Researcher: The target is a secondary thiamine-phosphate synthase enzyme, and the site spans loops and neighboring strands and helices. The binder is an antibody Fv.

Target sequence: MVFEESFTFLTSEYNQYILVTDKIEQAVRESGIKNGMVTAISKHTTAGITTNEALECLESDIDAFLARLVPEDHPYSHARMLSDYGSTAGNPTGHLKALLTGNHAHFVVRDGMVERGGAQEVYLCEFDGPSERTLIVQVMGD

Starting binder: VH: QVQLVQSGAEVKKPGASVKVSCKASGYTFSLRIIHWVRQAPGQGLEWMGYILAIKGKTKYNEKFRGKATMTSDTSASTAYMELSSLRSDDTAVYYCARTITTYLGFYYWGQGTTVTVSS VL: DIVMTQSPSTLSASVGDRVTITCKASQDISDSLAWYQQKPGKAPKLLISDAKYLLSGVPSRFSGSGSGTEFTLTISSLQPDDFATYFCQQFVILPYTFGQGTKLEIK

The two are predicted to dock like this:
């Protein structure tokens, strides 16, 4: 059995970290699947999906860490191609940050529940906002 | 500490223009979005648009396209909103506002700039 | 555009009362709703994010609930500082839109 649900978000910042754990849990409940797997996937090259602890101070540290690894003030090759690809192609830092976080999260579904640690939350990460972002949640199992 | 400090009140005649400033401090100005929100006397709040300085990206509520022009000066950490061809129904308090990554909604607000258009 | 409709437009209440303000969205906005408090001559203050999450420093007598198209702001026991105008706002589709406001007055 396969159940799928999409969620749309309008992000409100250049970089933003949106908690989406409740959407994943909602999809598992709605699926009626008791045992299997759930996958959360981004459809975007400048948005990521990752897991971490949901603390404001840690979000700030993550933002600063990614900014240090992928500084805005660097002559990226992708930025030189801006005239060929339009405005969205001029966003190399968003692409590289999304590469670093990845675009998916996976969990075991057990007894109709998402099997996760108590501090384990899921983020949809915006790296080139504001933008409309789509999260796909697919549940597979018996 | 994040602060948004706006320019002072303005009184204008119909047909004139006005430029409201919003000076930001306590964060990297070019990397965060500044929104503009207006409130006519005794009325609710209306979102007017935003600017993201680093990308030169603006977005306008269609109601205010052609009326409002949003610009910025990164070296001064200041956002601007110019209102053209003023009419009496442009009389309002104009706010700049900012979100934060932790919460949806406008967490930081300027003190507001009253623009009065009178004949 | 998403129309946000608040009720009531004006509410008279006494200190200690429990009050409820309702906000209806013209289409499903999931939980992407904010509540603001505004006092005369002041900028709005964000109270509640994502329909139900109180911001740091907001008194626990404030609570938010709802999802989809109907939302409520509840003040469990009114204090003198709570007499103000309250606005809801959707954050799901541009243009962002606010409710028309609910003025909470002392009885």
């Amino acid at each position: 059995m396969v159940f799928e649900e999409s969620f749309t978000f309008l992000t409100s910042e250049y970089n933003q970290y949106i908690l989406v754990t409740d959407k994943i849990e909602q999809a598992v409940r709605e699926s009626g699947i008791k045992n299997g797997m759930v996958t959360a996937i981004s459809k975007h090259t400048t948005a990521g999906i990752t897991t971490n602890e949901a603390l404001e101070c840690l979000e700030s540290d993550i933002d600063a860490f990614l900014a240090r690894l992928v500084p805005e003030d660097h002559p990226y090759s992708h930025a030189r191609m801006l005239s060929d690809y339009g405005s969205t192609a001029g966003n190399p830092t968003g692409h590289l940050k999304a590469l670093l976080t990845g675009n998916h999260a996976h969990f075991v579904v057990r007894d109709g529940m998402v099997e996760r640690g108590g501090a384990q939350e899921v983020y949809l990460c915006e790296f080139d906002g504001p933008s409309e972002r789509t999260l796909i949640v697919q549940v597979m199992g018996d | 500490q994040v602060q948004l400090v706006q320019s002072g009140a303005e009184v204008k005649k119909p047909g004139a223009s006005v430029k409201v400033s919003c000076k930001a401090s306590g964060y990297t100005f070019s990397l965060r979005i500044i929104h503009w929100v207006r409130q006519a006397p005794g009325q609710g709040l209306e979102w007017m648009g935003y600017i993201l300085a680093i990308k030169g990206k603006t977005k306008y509520n269609e109601k205010f396209r052609g009326k409002a022009t949003m610009t910025s000066d990164t070296s001064a950490s200041t956002a601007y909103m110019e209102l053209s061809s003023l009419r009496s129904d442009d009389t309002a308090v104009y706010y700049c506002a900012r979100t934060i990554t932790t919460y949806l909604g406008f967490y930081y607000w300027g003190q507001g700039t009253t623009v009065t258009v009178s004949s | 555009d998403i129309v946000m409709t608040q009720s009531p437009s004006t509410l008279s209440a006494s200190v200690g009362d429990r009050v409820t303000i309702t906000c209806k969205a013209s289409q499903d906005i999931s939980d992407s709703l904010a509540w603001y408090q505004q006092k005369p001559g002041k900028a709005p203050k964000l109270l509640i994010s994502d329909a139900k999450y109180l911001l740091s420093g907001v008194p626990s007598r404030f609570s938010g609930s709802g999802s989809g198209t109907e939302f409520t702001l509840t003040i469990s026991s009114l204090q003198p500082d709570d007499f103000a105008t309250y606005f809801c706002q959707q954050f799901v589709i541009l243009p962002y839109t606010f409710g028309q406001g609910t003025k909470l007055e002392i009885k």

Modeller: Every structure and binding effect here is computed, not measured. Binder residues carry HC or LC for heavy or light chain, numbered sequentially along each; unprefixed residues are the target's.

Researcher: What does HC R98F/T101D do?

Modeller: In the third heavy-chain binding loop, CDR-H3, HC R98 grazes E13 and HC T101 rests against Q16. The pair is strongly disfavored by the calculation. No reliable pose emerges. Removing a positive charge and adding a negative one may suit this acidic site poorly.

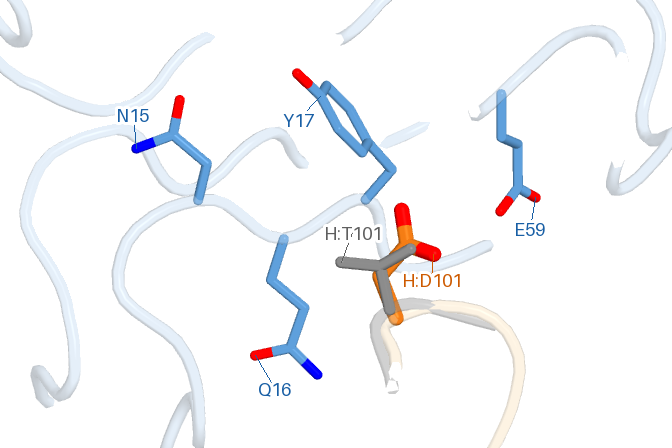
HC T101D is overlaid on the earlier pose near N15, Q16, Y17 and E59, with the old side chain gray, the new orange and target residues blue. The close-ups each come from a single predicted structure, whose polar contacts are dashed; the description keeps to bonds found in a majority of the models.

Researcher: And HC T102S?

Modeller: The threonine only brushes E59. The predicted effect is neutral. Serine hydrogen-bonds to E59, apparently for no net gain, so the start remains the running best.

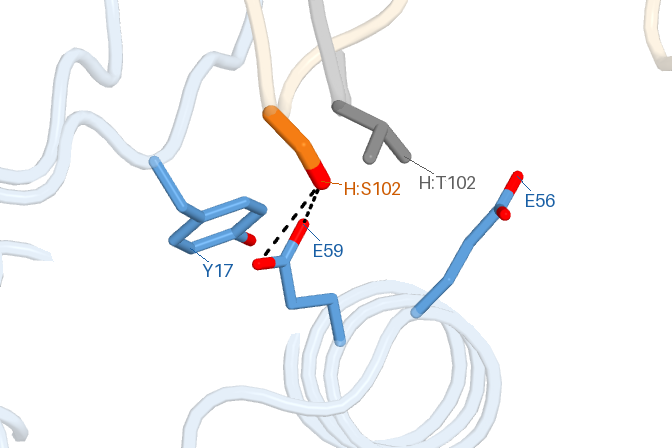
HC T102S is shown with Y17, E56 and E59.

Researcher: What about HC L104R?

Modeller: The leucine hardly reaches Q16. This replacement is computed to be favorable and is kept. Arginine lies against F9 and I18, while HC R32 gains contact with E13 and HC R98 forms a salt bridge to it. The longer side chain probably helps by reaching a hydrophobic patch.

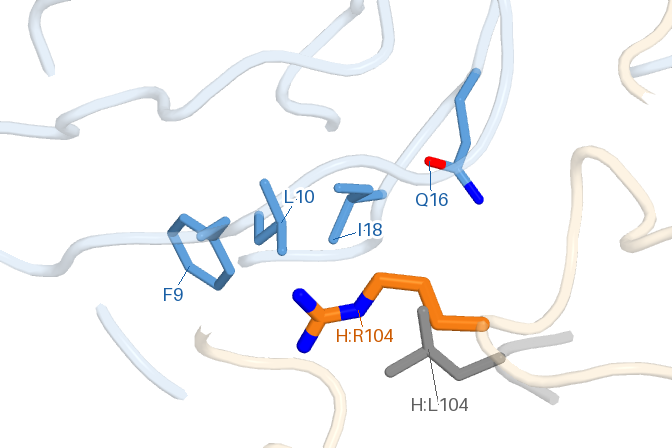
HC L104R is shown with F9, L10, Q16 and I18.

Researcher: How does HC T99V/LC F91Y fare?

Modeller: HC T99 hydrogen-bonds to E13 and the S12 backbone; LC F91 skims L10. The predicted effect is positive, and both join the running best. Valine packs against S12 and E13, tyrosine still only skims L10, and HC L31 loses contact with Y14. Valine may fill the same space without the cost of burying a hydroxyl, though neither replacement is tested alone.

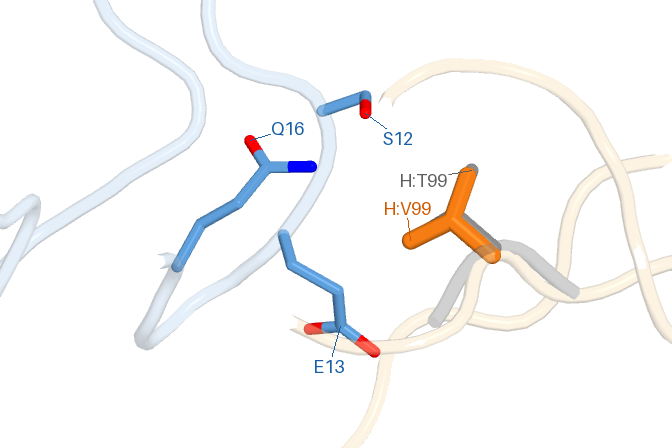
HC T99V is shown with S12, E13 and Q16.

Researcher: What happens with HC I33Y?

Modeller: This CDR-H1 isoleucine sits against E13 and P130, its backbone hydrogen-bonded to E13. The step is computed to be highly unfavorable. There is no dependable pose to inspect, but the ring may be too large for the space.

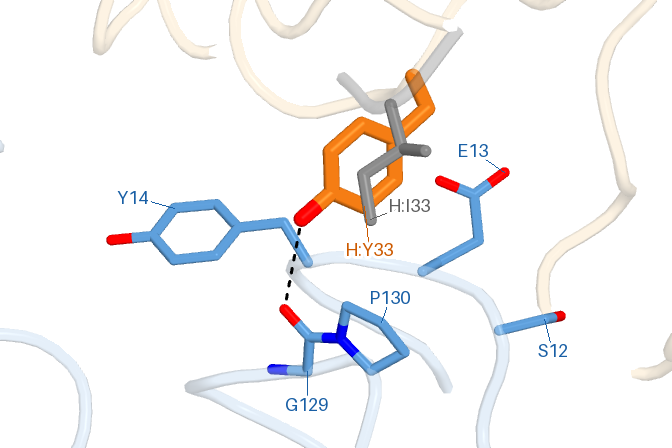
HC I33Y is shown with S12, E13, Y14 and P130.

Researcher: And HC Y50L/K55E, in CDR-H2?

Modeller: HC Y50 contacts P130, while HC K55 lies along Y14 and hydrogen-bonds to the G90 backbone. The predicted effect is strongly negative. Leucine still meets P130, but glutamate loses both lysine contacts and sits near D128. Charge repulsion is a plausible cause, although losing the aromatic ring may also matter.

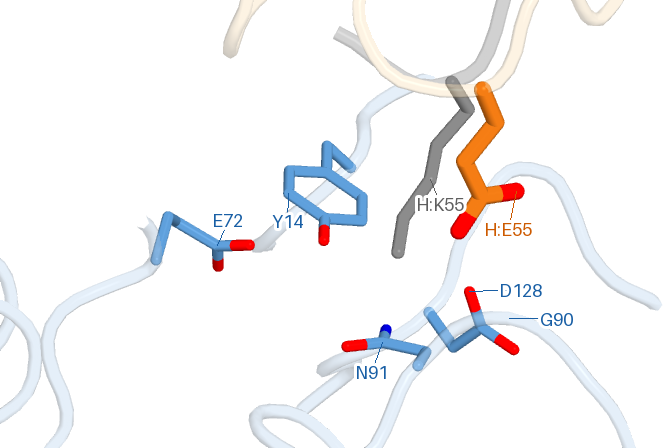
HC K55E is shown with Y14, G90 and D128.

Researcher: What comes of HC Y50K/R98K?

Modeller: HC Y50 rests on P130, and HC R98 now has only marginal contact with E13. The calculation heavily disfavors the pair. Without a trustworthy pose, contacts cannot explain why, but adding positive charge is evidently not enough at this acidic site.

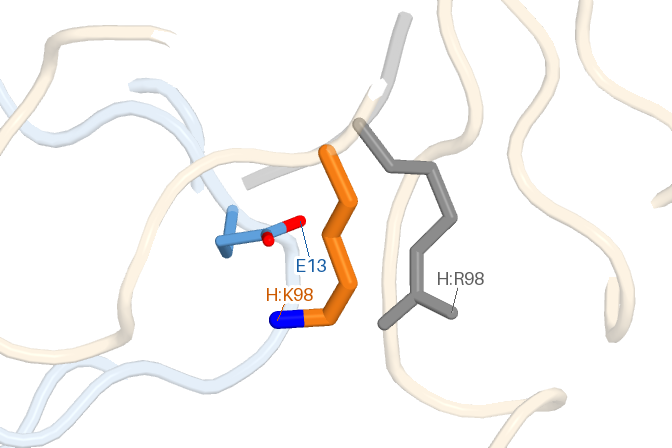
HC R98K is shown with E13.

Researcher: What about HC I33N/LC V92W?

Modeller: HC I33 contacts E13 and P130, and LC V92 grazes L10. Together the replacements are computed to be very unfavorable. Asparagine adds hydrogen bonds to E13 and the S12 backbone but leaves P130; tryptophan still only grazes L10. HC R32 gains contacts with N15, while CDR-H3 loses packing against S12 and E59 and a backbone bond to Y17. The new polar bonds may not repay those losses.

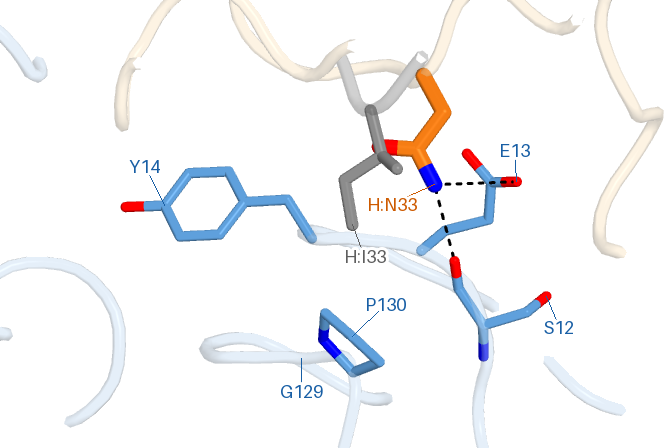
HC I33N is shown with S12, E13, Y14 and P130.

Researcher: How about HC I100G/T101L?

Modeller: HC I100 scarcely meets Q16. HC T101 by now lies against Y17, their backbones hydrogen-bonded. This step is favored by the calculation and becomes the running best. The glycine backbone bonds to Q16, and leucine keeps the Y17 contacts while reaching E59 and D63. HC R32 gains a bond to the N15 backbone, though LC K52 loses a salt bridge to D22. Glycine may let the loop settle while leucine covers more surface, but their contributions cannot be separated.

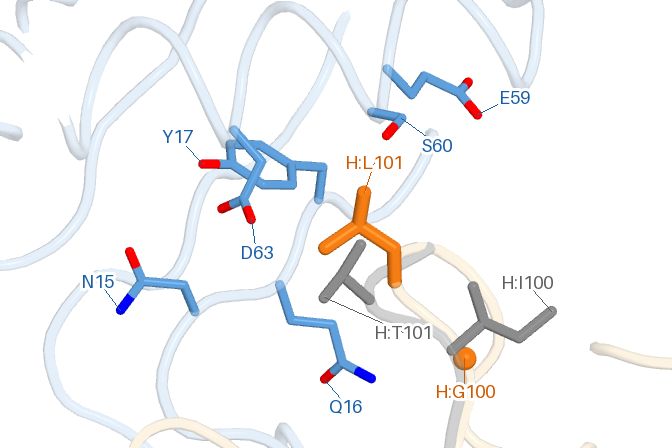
HC I100G/T101L is shown with Q16, Y17, E59 and D63.

Researcher: What does HC L101Y/R104Q do?

Modeller: HC L101 touches Y17, E59 and D63, and HC R104 leans on I18. The predicted effect is large and negative. Tyrosine keeps the backbone bond and D63 contact but trades Y17 and E59 packing for S60. Glutamine retains I18 and hydrogen-bonds to L10 and S12. HC G100 loses its Q16 bond, suggesting that the loop sits less well despite the new bonds.

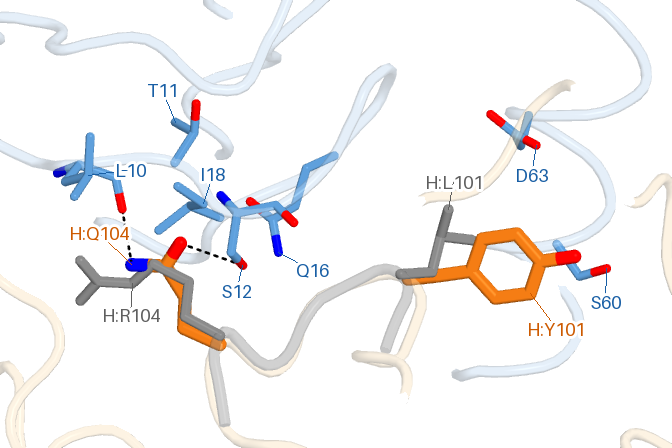
HC L101Y/R104Q is shown with L10, S12, I18, S60 and D63.

Researcher: And HC I54V/L101H?

Modeller: HC I54 contacts Y14 and E72, while HC L101 spans Y17, E59 and D63. This pair is computed to be unfavorable. Valine loses E72. Histidine keeps Y17 and hydrogen-bonds to S60 but gives up E59 and D63, and the HC G100 bond to Q16 disappears again. Reduced packing at either position could be responsible.

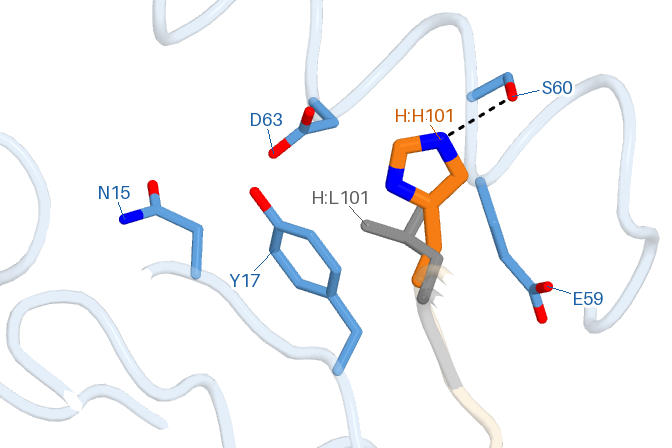
HC L101H is shown with Y17, E59, S60 and D63.

Researcher: What happens with HC I33V?

Modeller: The isoleucine packs against E13 and P130, with a backbone bond to E13. The calculation shows essentially no change, so isoleucine stays. Valine preserves all those contacts, which probably explains the tolerance. Elsewhere, HC H35 and HC K57 gain hydrogen bonds to the target backbone, while HC R32 loses N15 and HC L101 loses E59.

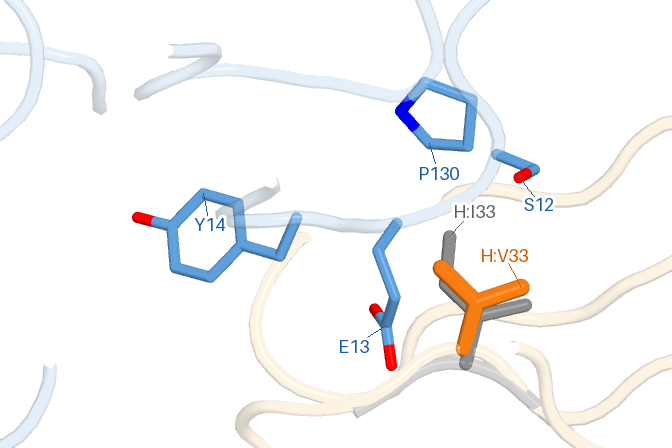
HC I33V is shown with S12, E13, Y14 and P130.

Researcher: How does HC V99Q/R104L fare?

Modeller: HC V99 nestles against S12 and E13, and HC R104 against I18. The step is strongly disfavored by the calculation. Glutamine exchanges that packing for a hydrogen bond to S12, and leucine meets Q16 instead of I18. HC K55 gains a salt bridge to D128, but HC Y50 leaves P130, HC G100 loses its Q16 bond and HC L101 stops packing against Y17. The damage seems to spread across the interface.

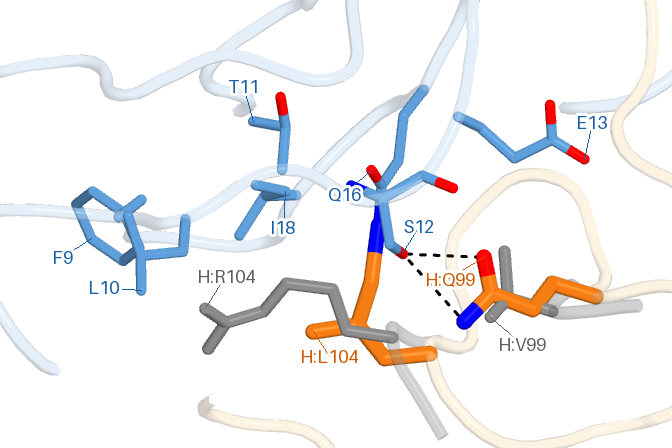
HC V99Q/R104L is shown with S12, E13, Q16 and I18.

Researcher: What about HC R32S/G100Y?

Modeller: HC R32 contacts E13, bonds to the N15 backbone and forms a salt bridge with D63; HC G100 bonds to Q16. Here the predicted effect is negative. Serine merely brushes E13, and tyrosine rests on E56 without the Q16 bond. HC V99 loses its packing, and HC Y103 its own bond to Q16. Either the missing arginine or a crowded loop could account for this.

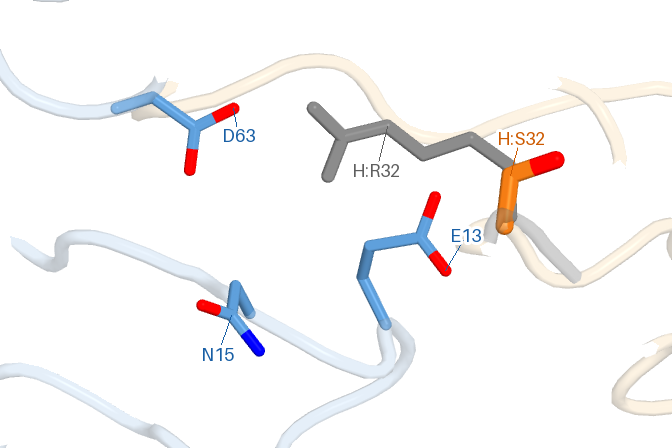
HC R32S is shown with E13, N15 and D63.

Researcher: And HC I33V/LC Y96L?

Modeller: HC I33 sits against E13 and P130, while LC Y96 lightly touches L10, T11 and S12. The pair is computed to be neutral and is not kept. Valine again preserves the isoleucine's contacts, and leucine just reaches L10. Since valine alone is also neutral, this tyrosine ring appears to contribute little.

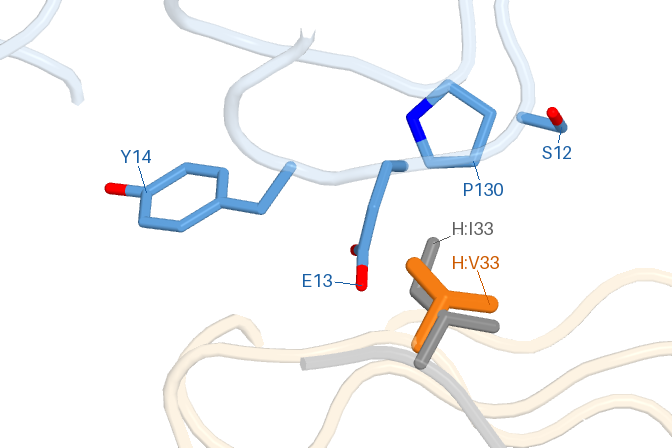
HC I33V is shown with S12, E13, Y14 and P130.

Researcher: Which design is best overall?

Modeller: The one carrying HC T99V/I100G/T101L/L104R and LC F91Y, which the calculation strongly favors over the start, with a confidently predicted interface.

Its sequence: VH: QVQLVQSGAEVKKPGASVKVSCKASGYTFSLRIIHWVRQAPGQGLEWMGYILAIKGKTKYNEKFRGKATMTSDTSASTAYMELSSLRSDDTAVYYCARVGLTYRGFYYWGQGTTVTVSS VL: DIVMTQSPSTLSASVGDRVTITCKASQDISDSLAWYQQKPGKAPKLLISDAKYLLSGVPSRFSGSGSGTEFTLTISSLQPDDFATYFCQQYVILPYTFGQGTKLEIK

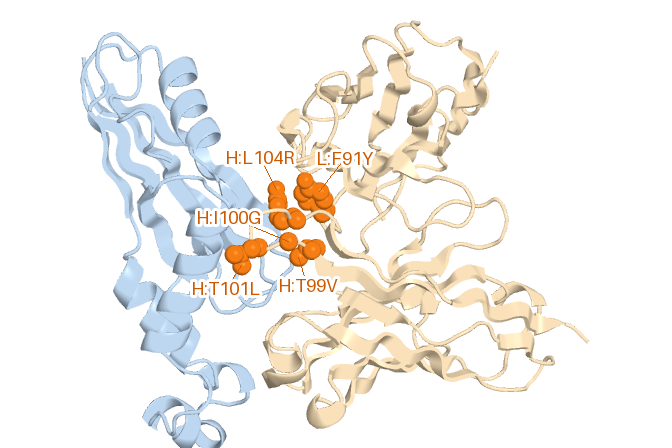
The whole final complex is shown with the target pale blue, the binder pale orange and side chains that differ from the start as orange spheres.

Researcher: What does this target want from a binder?

Modeller: The predictions favor an interface carried mainly by the heavy chain. In CDR-H3, they favor compact valine at HC 99 against S12 and E13, glycine at HC 100 bonding to Q16, leucine at HC 101 along Y17, and arginine at HC 104 reaching I18. Only the arginine's benefit is shown in isolation.

They also favor keeping a branched aliphatic residue at HC 33 against E13 and P130, HC R32 paired with D63, HC Y50 on P130, and HC I54 and HC K55 around Y14. They argue against tyrosine at HC 33 and, on evidence from paired replacements, against added acids near target carboxylates, rings at HC 100 or HC 101, replacing HC R98, and giving up close packing for extra side-chain hydrogen bonds.